Mutating a minibinder against an archaeal peroxiredoxin

The target is a peroxiredoxin from Archaea.

Target sequence: MTEGKIMTIVCSQGNFSKVFAALVLATTAKAMDVDVYVYFTFDGIDILKKDVYDSLFEDDPKANAMKEKGAPDIKDLFNIAVETGIHLVPCQLPMDIKGIEKEDIVDFVEEPTGASGFLDKSLDADLSYFL

Starting binder sequence: SSEEEEFSAEELREIMDEFYEDFLEAAESGDLKKMIDAIEKMIKKVSGNPKAKRFLEKLLKYFEEAVKKS

In silico complex, binder last:
């Protein structure tokens, strides 16, 4: 049991390959009972906007090719993350810079965090990945 | 061993770093065979953890069913 271990993942790019890999990494670690926090920052915050998420990667050639090959749908991975208790956390600073309000982002994520909240968790992390 | 396997922080980092590197490369290239290889390798490493193994086996089946389409 890897109970008590903490993983942080910074998802800083909103492209399909990075988001897909981040979610697979997060769900794999969560299946081992690691406490997982995925922070969406920089361009990664954009995929959490309701209008973007509704059609997430639908026009992305790589996403479509991988789905045709049988890869799990990206929204199914997000659903698994939420259902298993993975912490999906929007970062407040990029929201402020981009003019994104809490009401603009999907409801299944946690409250946006500031720098102090991010640092508190990251300093405690046993594993950290920056995508 | 009769007891449930537990990874130290160092062991967990080692297996997760390898999986991350392999799977990210495969995902970026869209290389199904490399994705399958990375998942199979990870299944062997987590064989003492039934929950993680089951998740990865389910993921592997998605890719295998795609290969059977013609």
């Amino acid at each position: 049991m890897t109970e008590g271990k903490i993983m942080t993942i910074v998802c800083s790019q909103g492209n399909f390959s990075k988001v897909f890999a981040a979610l697979v990494l997060a769900t794999t670690a969560k299946a081992m009972d690691v406490d997982v926090y995925v922070y969406f920052t920089f361009d990664g915050i954009d995929i959490l906007k309701k209008d973007v998420y509704d059609s997430l990667f639908e026009d992305d050639p790589k996403a479509n090719a991988m789905k045709e090959k049988g890869a799990p749908d990206i929204k199914d991975l997000f659903n698994i993350a939420v259902e298993t208790g993975i912490h999906l956390v929007p970062c407040q600073l990029p929201m402020d810079i981009k003019g994104i309000e809490k009401e603009d982002i999907v409801d299944f994520v946690e409250e946006p965090t500031g720098a102090s909240g991010f640092l508190d968790k990251s300093l405690d992390a046993d594993l950290s990945y920056f995508l | 061993s009769s007891e449930e396997e537990e990874f130290s922080a160092e062991e967990l980092r080692e297996i997760m770093d390898e999986f991350y590197e392999d799977f990210l490369e495969a995902a970026e290239s869209g290389d199904l065979k490399k994705m399958i290889d990375a998942i199979e390798k990870m299944i062997k490493k987590v064989s003492g953890n039934p929950k993680a193994k089951r998740f990865l086996e389910k993921l592997l089946k998605y890719f295998e069913e795609a290969v059977k389409k013609s």

All structures and effects on binding described here are computed estimates, and none has been tested experimentally.

1. After D17V+A52E, the binder likely binds far more loosely, so we keep the starting sequence as the parent. In the parent, binder D17 hydrogen-bonds to target Y129, and binder A52 rests against target A31. The variant has no reliable modeled placement. Valine cannot make a side-chain hydrogen bond, and glutamate puts a charge where a methyl group sat, so either mutation could be responsible.

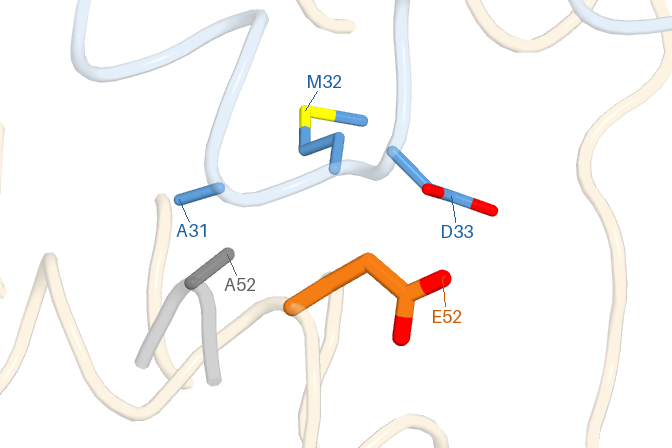
A52E near target A31, M32 and D33, with the old side chain gray, the new one orange and target residues blue. Throughout, dashed lines are the polar contacts of just the one model drawn; the text counts only contacts that most of the models share.

2. Predicted engagement of the target by the M16K+A27M variant wanes sharply, and the parent stays. Binder M16 lies among target M7, L25, T28 and L127, while binder A27 makes a backbone hydrogen bond with target S17. Again we get no trustworthy complex. Burying lysine in that largely nonpolar patch is a plausible cause, though methionine may also be too long for position 27.

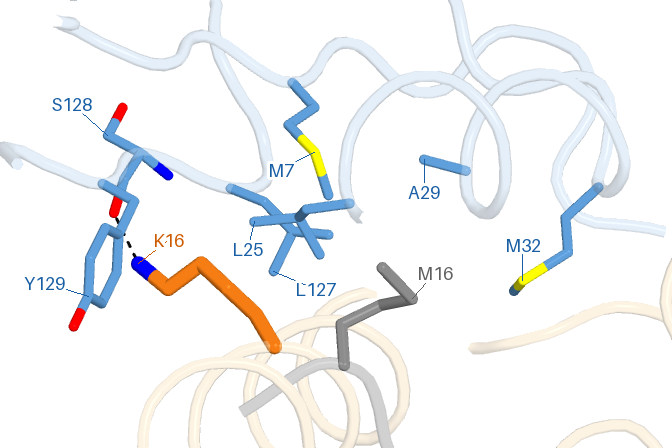
M16K with target M7, L25, M32 and L127.

3. With A27V, the binder likely ranks above the parent sequence in affinity. At this position in its first helix, the backbone hydrogen bond to target S17 gives way to packing against target S17 and F20. Valine's extra methyl groups seem to reach an aromatic surface that alanine misses. We carry A27V forward.

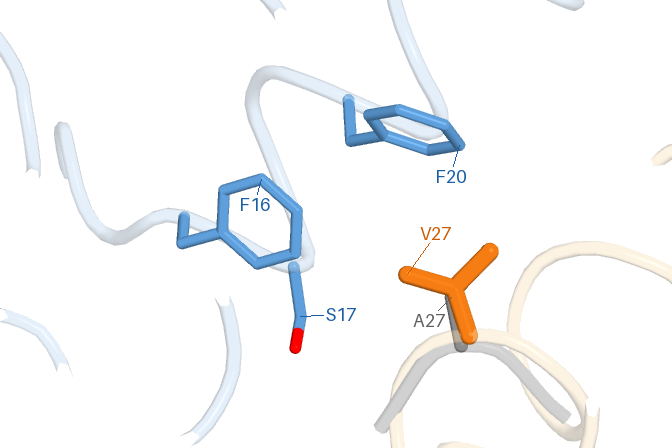
A27V with target F16, S17 and F20.

4. Variant F23M is predicted to be affinity-lowering, and we set it aside. One helical turn before V27, binder F23 spreads across target F20, A21 and V24. Methionine holds on to V24 alone. Both side chains are hydrophobic, so the difference is probably shape: a broad ring covers this stretch of target helix better than a thin, flexible chain.

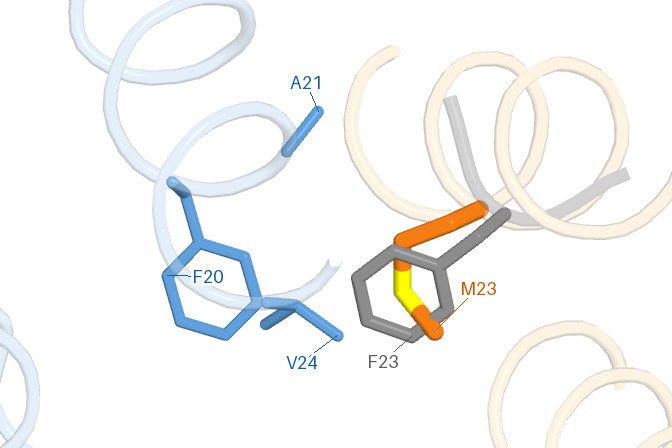
F23M with target F20, A21 and V24.

5. The E28D variant is expected to bind the target less strongly than the parent sequence, which we keep. Binder E28 forms a salt bridge with target K18 and a backbone hydrogen bond with target K62. Aspartate preserves the hydrogen bond but loses the bridge. The charge is the same, so the likely problem is reach, since aspartate is a methylene shorter.

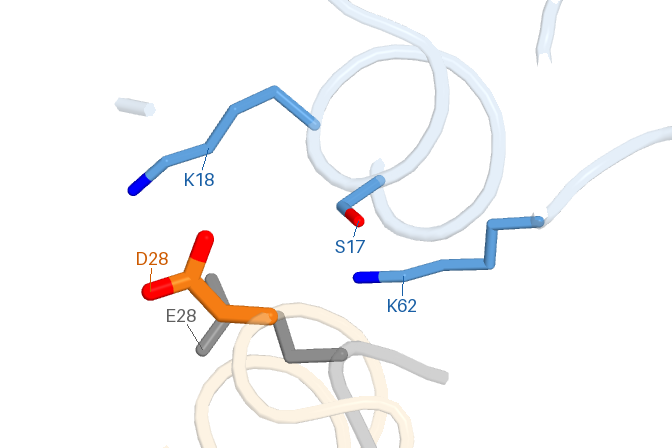
E28D with target S17, K18 and K62.

6. L56Y, compared with the parent sequence, is predicted to reduce affinity greatly, and is dropped. L56, in the binder's third helix, packs against target T28. Tyrosine does too, and even adds a hydrogen bond to it. But look at the neighbors: binder F23 loses target A21, binder M42 loses target T28, and binder A52 loses target A31. The larger ring may be wedging the surfaces apart.

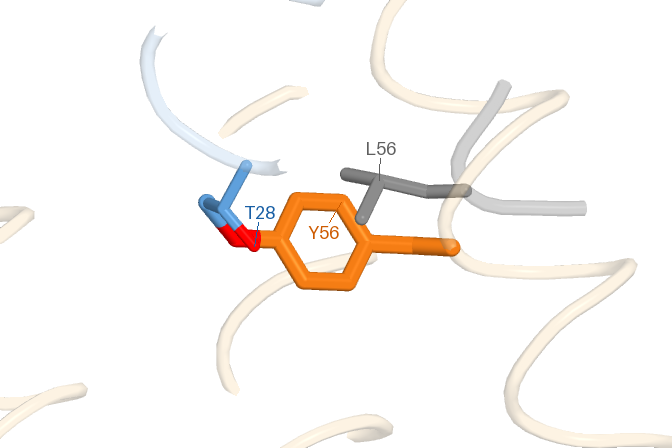
L56Y with target T28.

7. After L12V+F23K, the binder likely binds much more loosely, so the parent is unchanged. Binder L12 normally touches target K5, M32 and L127, and binder F23 covers target F20, A21 and V24. The variant cannot be placed with confidence. Given the F23M result, lysine on that nonpolar surface is a natural suspect, but we cannot separate its effect from that of the shorter valine.

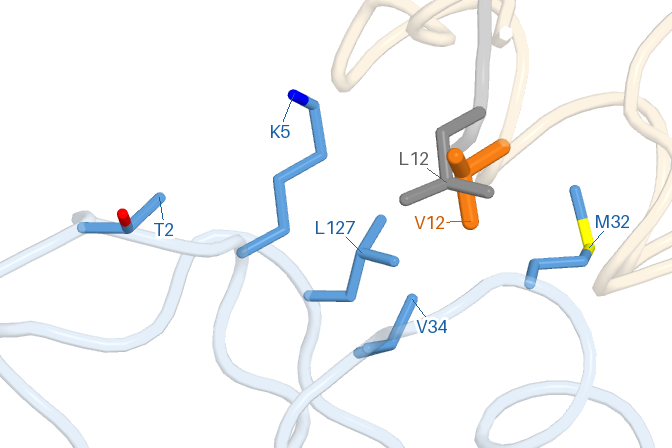
L12V with target K5, M32, V34 and L127.

8. Modeled engagement of the target by the S29T+F63E variant weakens, and we take neither mutation. Binder position 29 only grazes target K62, whether it is serine or threonine. The visible change is at binder position 63, where phenylalanine lies against target F20, A71 and P72, and glutamate merely brushes A71. Losing that aromatic packing is the likelier explanation, although the mutations are not tested apart.

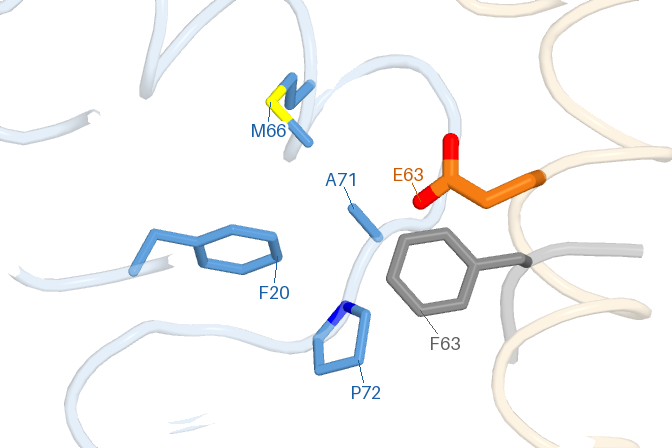
F63E with target F20, A71 and P72.

9. With F23R+A66G, the binder likely ranks far below the parent sequence in affinity, and the parent stands. Binder F23 again gives up its nonpolar patch, while binder A66 had been sitting against target K69 and G70. No convincing complex emerges. Arginine presumably suits the patch poorly, and glycine could both remove packing and loosen the binder's third helix.

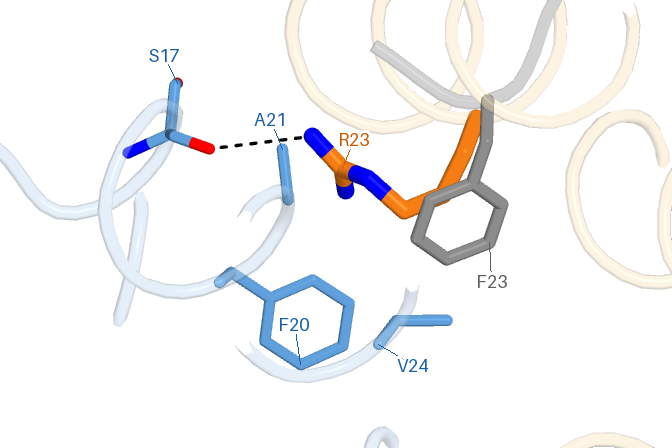
F23R with target F20, A21 and V24.

10. Variant E5M+M42A is estimated to be affinity-lowering, so we leave it behind. Binder E5, in a loop, hardly reaches target K5, and methionine there finds no lasting contact. M42, in the binder's second helix, packs against target T28, and alanine loses that contact. The shortened side chain at 42 may leave a gap, though the pair does not prove it.

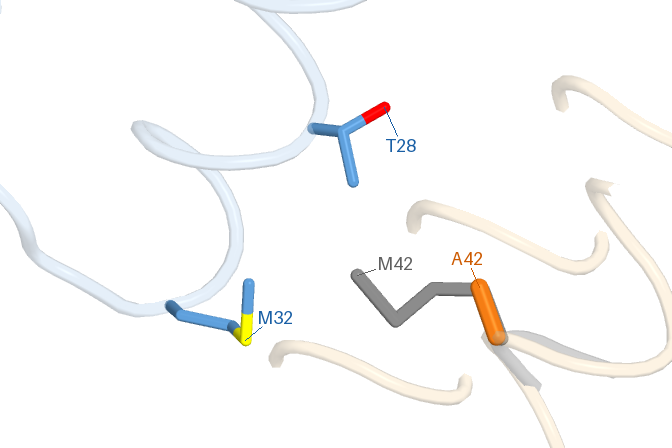
M42A with target T28 and M32.

11. The R13I variant is predicted to bind less strongly than the parent sequence, and we retain arginine. Binder R13 packs against target L127 and hydrogen-bonds to the backbone of target D126. Isoleucine keeps only the packing. Beyond the bond itself, this position may prefer a long, positively charged side chain, given the acidic D126 nearby.

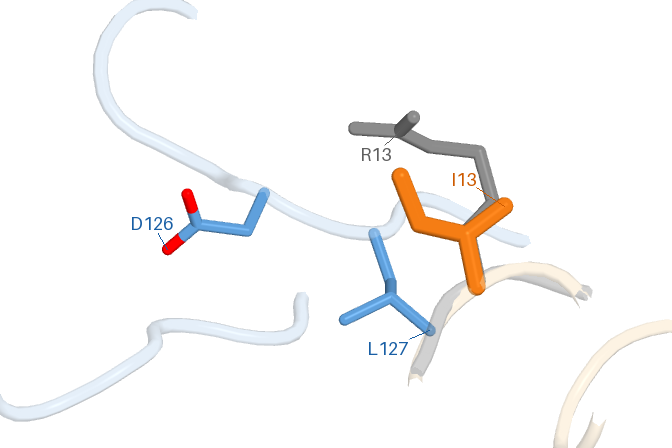
R13I with target D126 and L127.

12. Y62R, compared with the parent sequence, is predicted to enhance affinity. Binder Y62 rests on P72, in a target loop. Arginine keeps that contact and adds hydrogen bonds to the backbone of target G70 and A71. Its guanidinium group is a good donor for exposed loop carbonyls, which seems to outweigh lost packing of binder M16 on target T28 and binder D17 on target Y129. Y62R joins the parent.

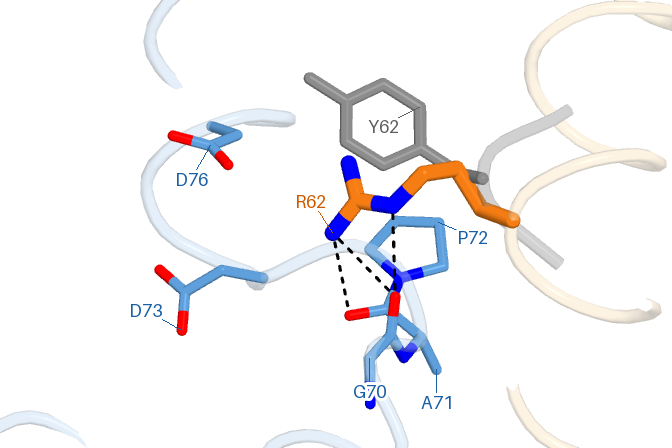
Y62R with target G70, A71 and P72.

13. After R13H+M35E, the binder likely binds far more loosely, and both mutations are discarded. At binder position 13, histidine stays on target L127 but loses the hydrogen bond to target D126, and it is shorter and mostly uncharged. At binder position 35, glutamate all but abandons methionine's packing against target M66. Binder E4 also ends up near the like-charged target D33. Any of these could contribute.

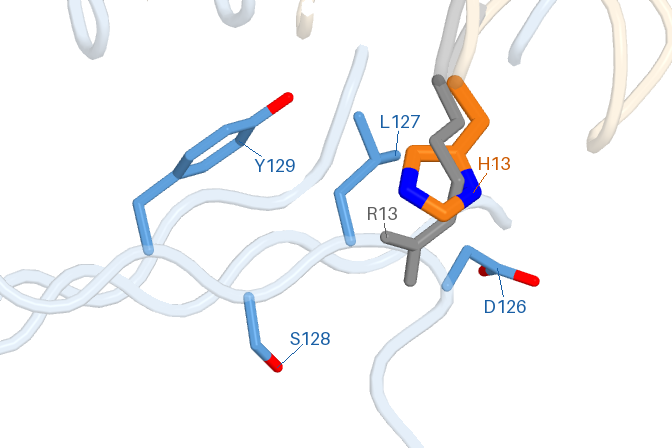
R13H with target D126, L127 and Y129.

14. Predicted engagement of the target by the R13K+M16L variant intensifies, and this becomes our parent. Binder K13 packs against target L127 without the bond to target D126, so that bond is not indispensable; lysine does preserve the positive charge. Binder L16 keeps target L25 but loses methionine's contacts with target M7, M32 and L127. Nearby, binder D17 regains packing on target Y129 as binder Y20 shifts from it to target A21. These contacts do not readily explain the gain, and neither mutation can claim it alone.

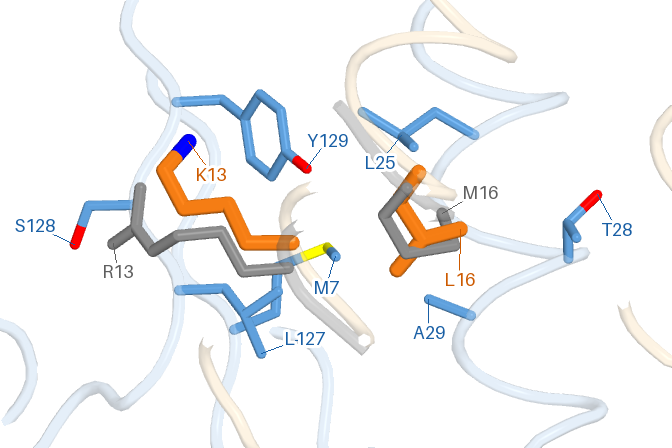
M16L and R13K with target M7, L25 and L127.

15. With D17T+Y20L, the binder likely ranks above the parent sequence in affinity, and we adopt both. Binder T17 keeps aspartate's hydrogen bonding and packing with target Y129 and adds a backbone hydrogen bond. Threonine is shaped much like the valine tried earlier, but has a hydroxyl. Binder L20 keeps tyrosine's contacts with target L25 and L131 and trades target A21 for Y129. Together they may fit more snugly against this target strand.

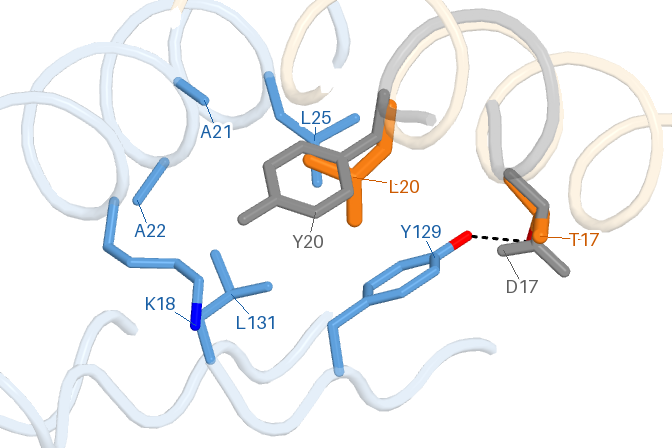
Y20L and D17T with target L25, Y129 and L131.

16. Variant L12M is predicted to be affinity-preserving, so leucine stays. At binder position 12, methionine keeps target K5 and L127, gives up target T2 and M32, and picks up target V34. Meanwhile, binder L16 gains target A29 and M32. This looks like an even exchange at a site that accepts either hydrophobic side chain.

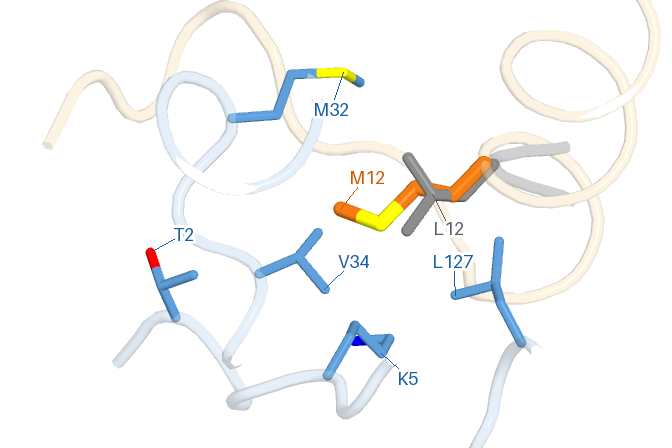
L12M with target T2, K5, M32, V34 and L127.

17. The N49M+K69N variant is expected to bind more strongly than the parent sequence, and we carry it forward. N49, in a binder loop, only skims target A31 and M32, whereas methionine packs against M32. Binder K69 scarcely meets the target's own K69, whereas asparagine hydrogen-bonds to that residue's backbone. Binder L12 and L16 also gain packing. Each mutation turns a marginal contact into a definite one, so either or both may help.

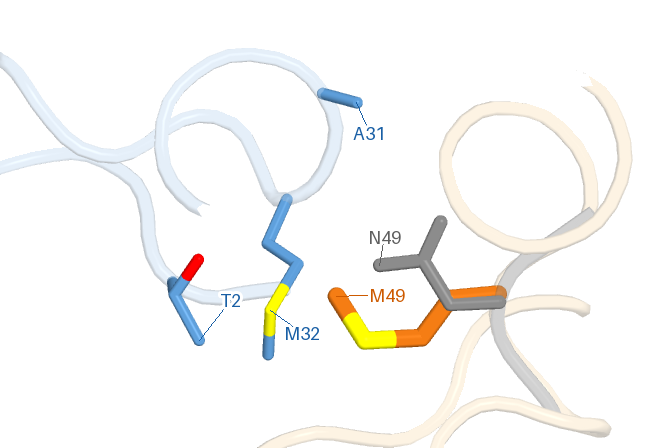
N49M with target T2, A31 and M32.

18. L59F+A66F, compared with the parent sequence, is predicted to reduce affinity greatly, and we keep the parent. At binder position 59, phenylalanine adds target F20 and V24 to leucine's contact with target P72. At binder position 66, it keeps target K69 but loses target A71. Farther away, binder M42, A52 and F55 lose target T28, M32 and A31, respectively. As with L56Y, extra bulk on the third helix may disturb the wider fit.

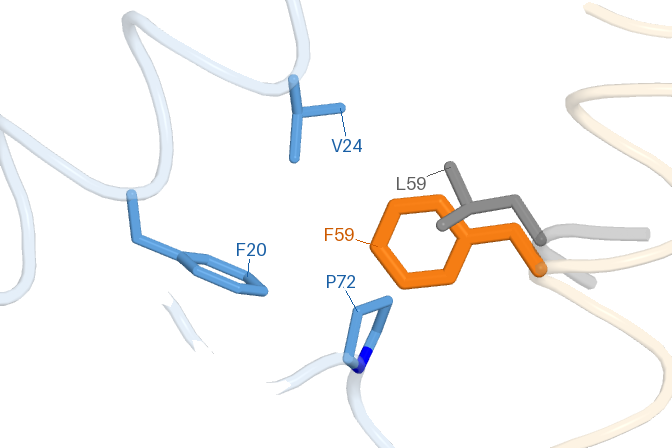
L59F with target F20, V24 and P72.

The best design overall is therefore variant 17, carrying R13K+M16L+D17T+Y20L+A27V+N49M+Y62R+K69N. It is predicted to bind far better than the starting binder, with a confidently modeled interface.

Final binder sequence: SSEEEEFSAEELKEILTEFLEDFLEAVESGDLKKMIDAIEKMIKKVSGMPKAKRFLEKLLKRFEEAVKNS

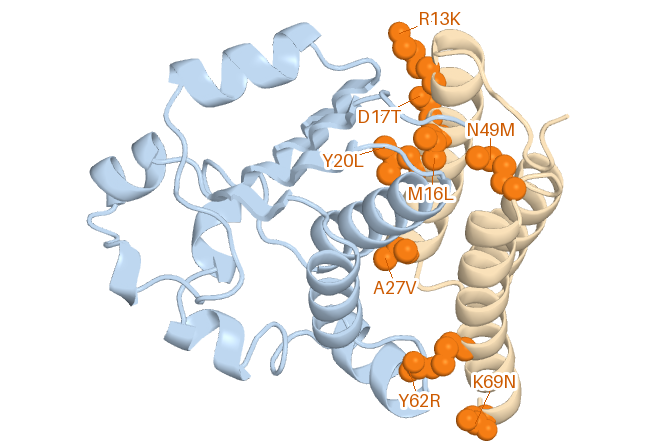
The whole final complex, with the target pale blue, the binder pale orange and side chains that differ from the start as orange spheres.

So what does this target want? The predictions favor hydrophobic coverage of the target helix from F20 to M32. That means phenylalanine at binder position 23, valine at 27, and leucine or methionine at 12. Leucines at 16 and 20, methionines at 42 and 49, and phenylalanine at 63 fit the same picture, although the evidence for these comes from paired mutations.

Around that core, the predictions favor polar groups with the right reach. Binder E28 is preferred to aspartate near target K18, though the salt bridge is absent from the final model. Binder R62 and N69 hydrogen-bond to the backbone of target K69 through A71, binder T17 hydrogen-bonds to target Y129, and a long basic residue seems to suit binder position 13.

The predictions disfavor variants that put charges on nonpolar contacts, at binder positions 16, 23, 35, 52 and 63, though each charge came with another mutation. They also disfavor large rings at 56, or at 59 and 66 together, where new local contacts come with lost packing across the rest of the interface.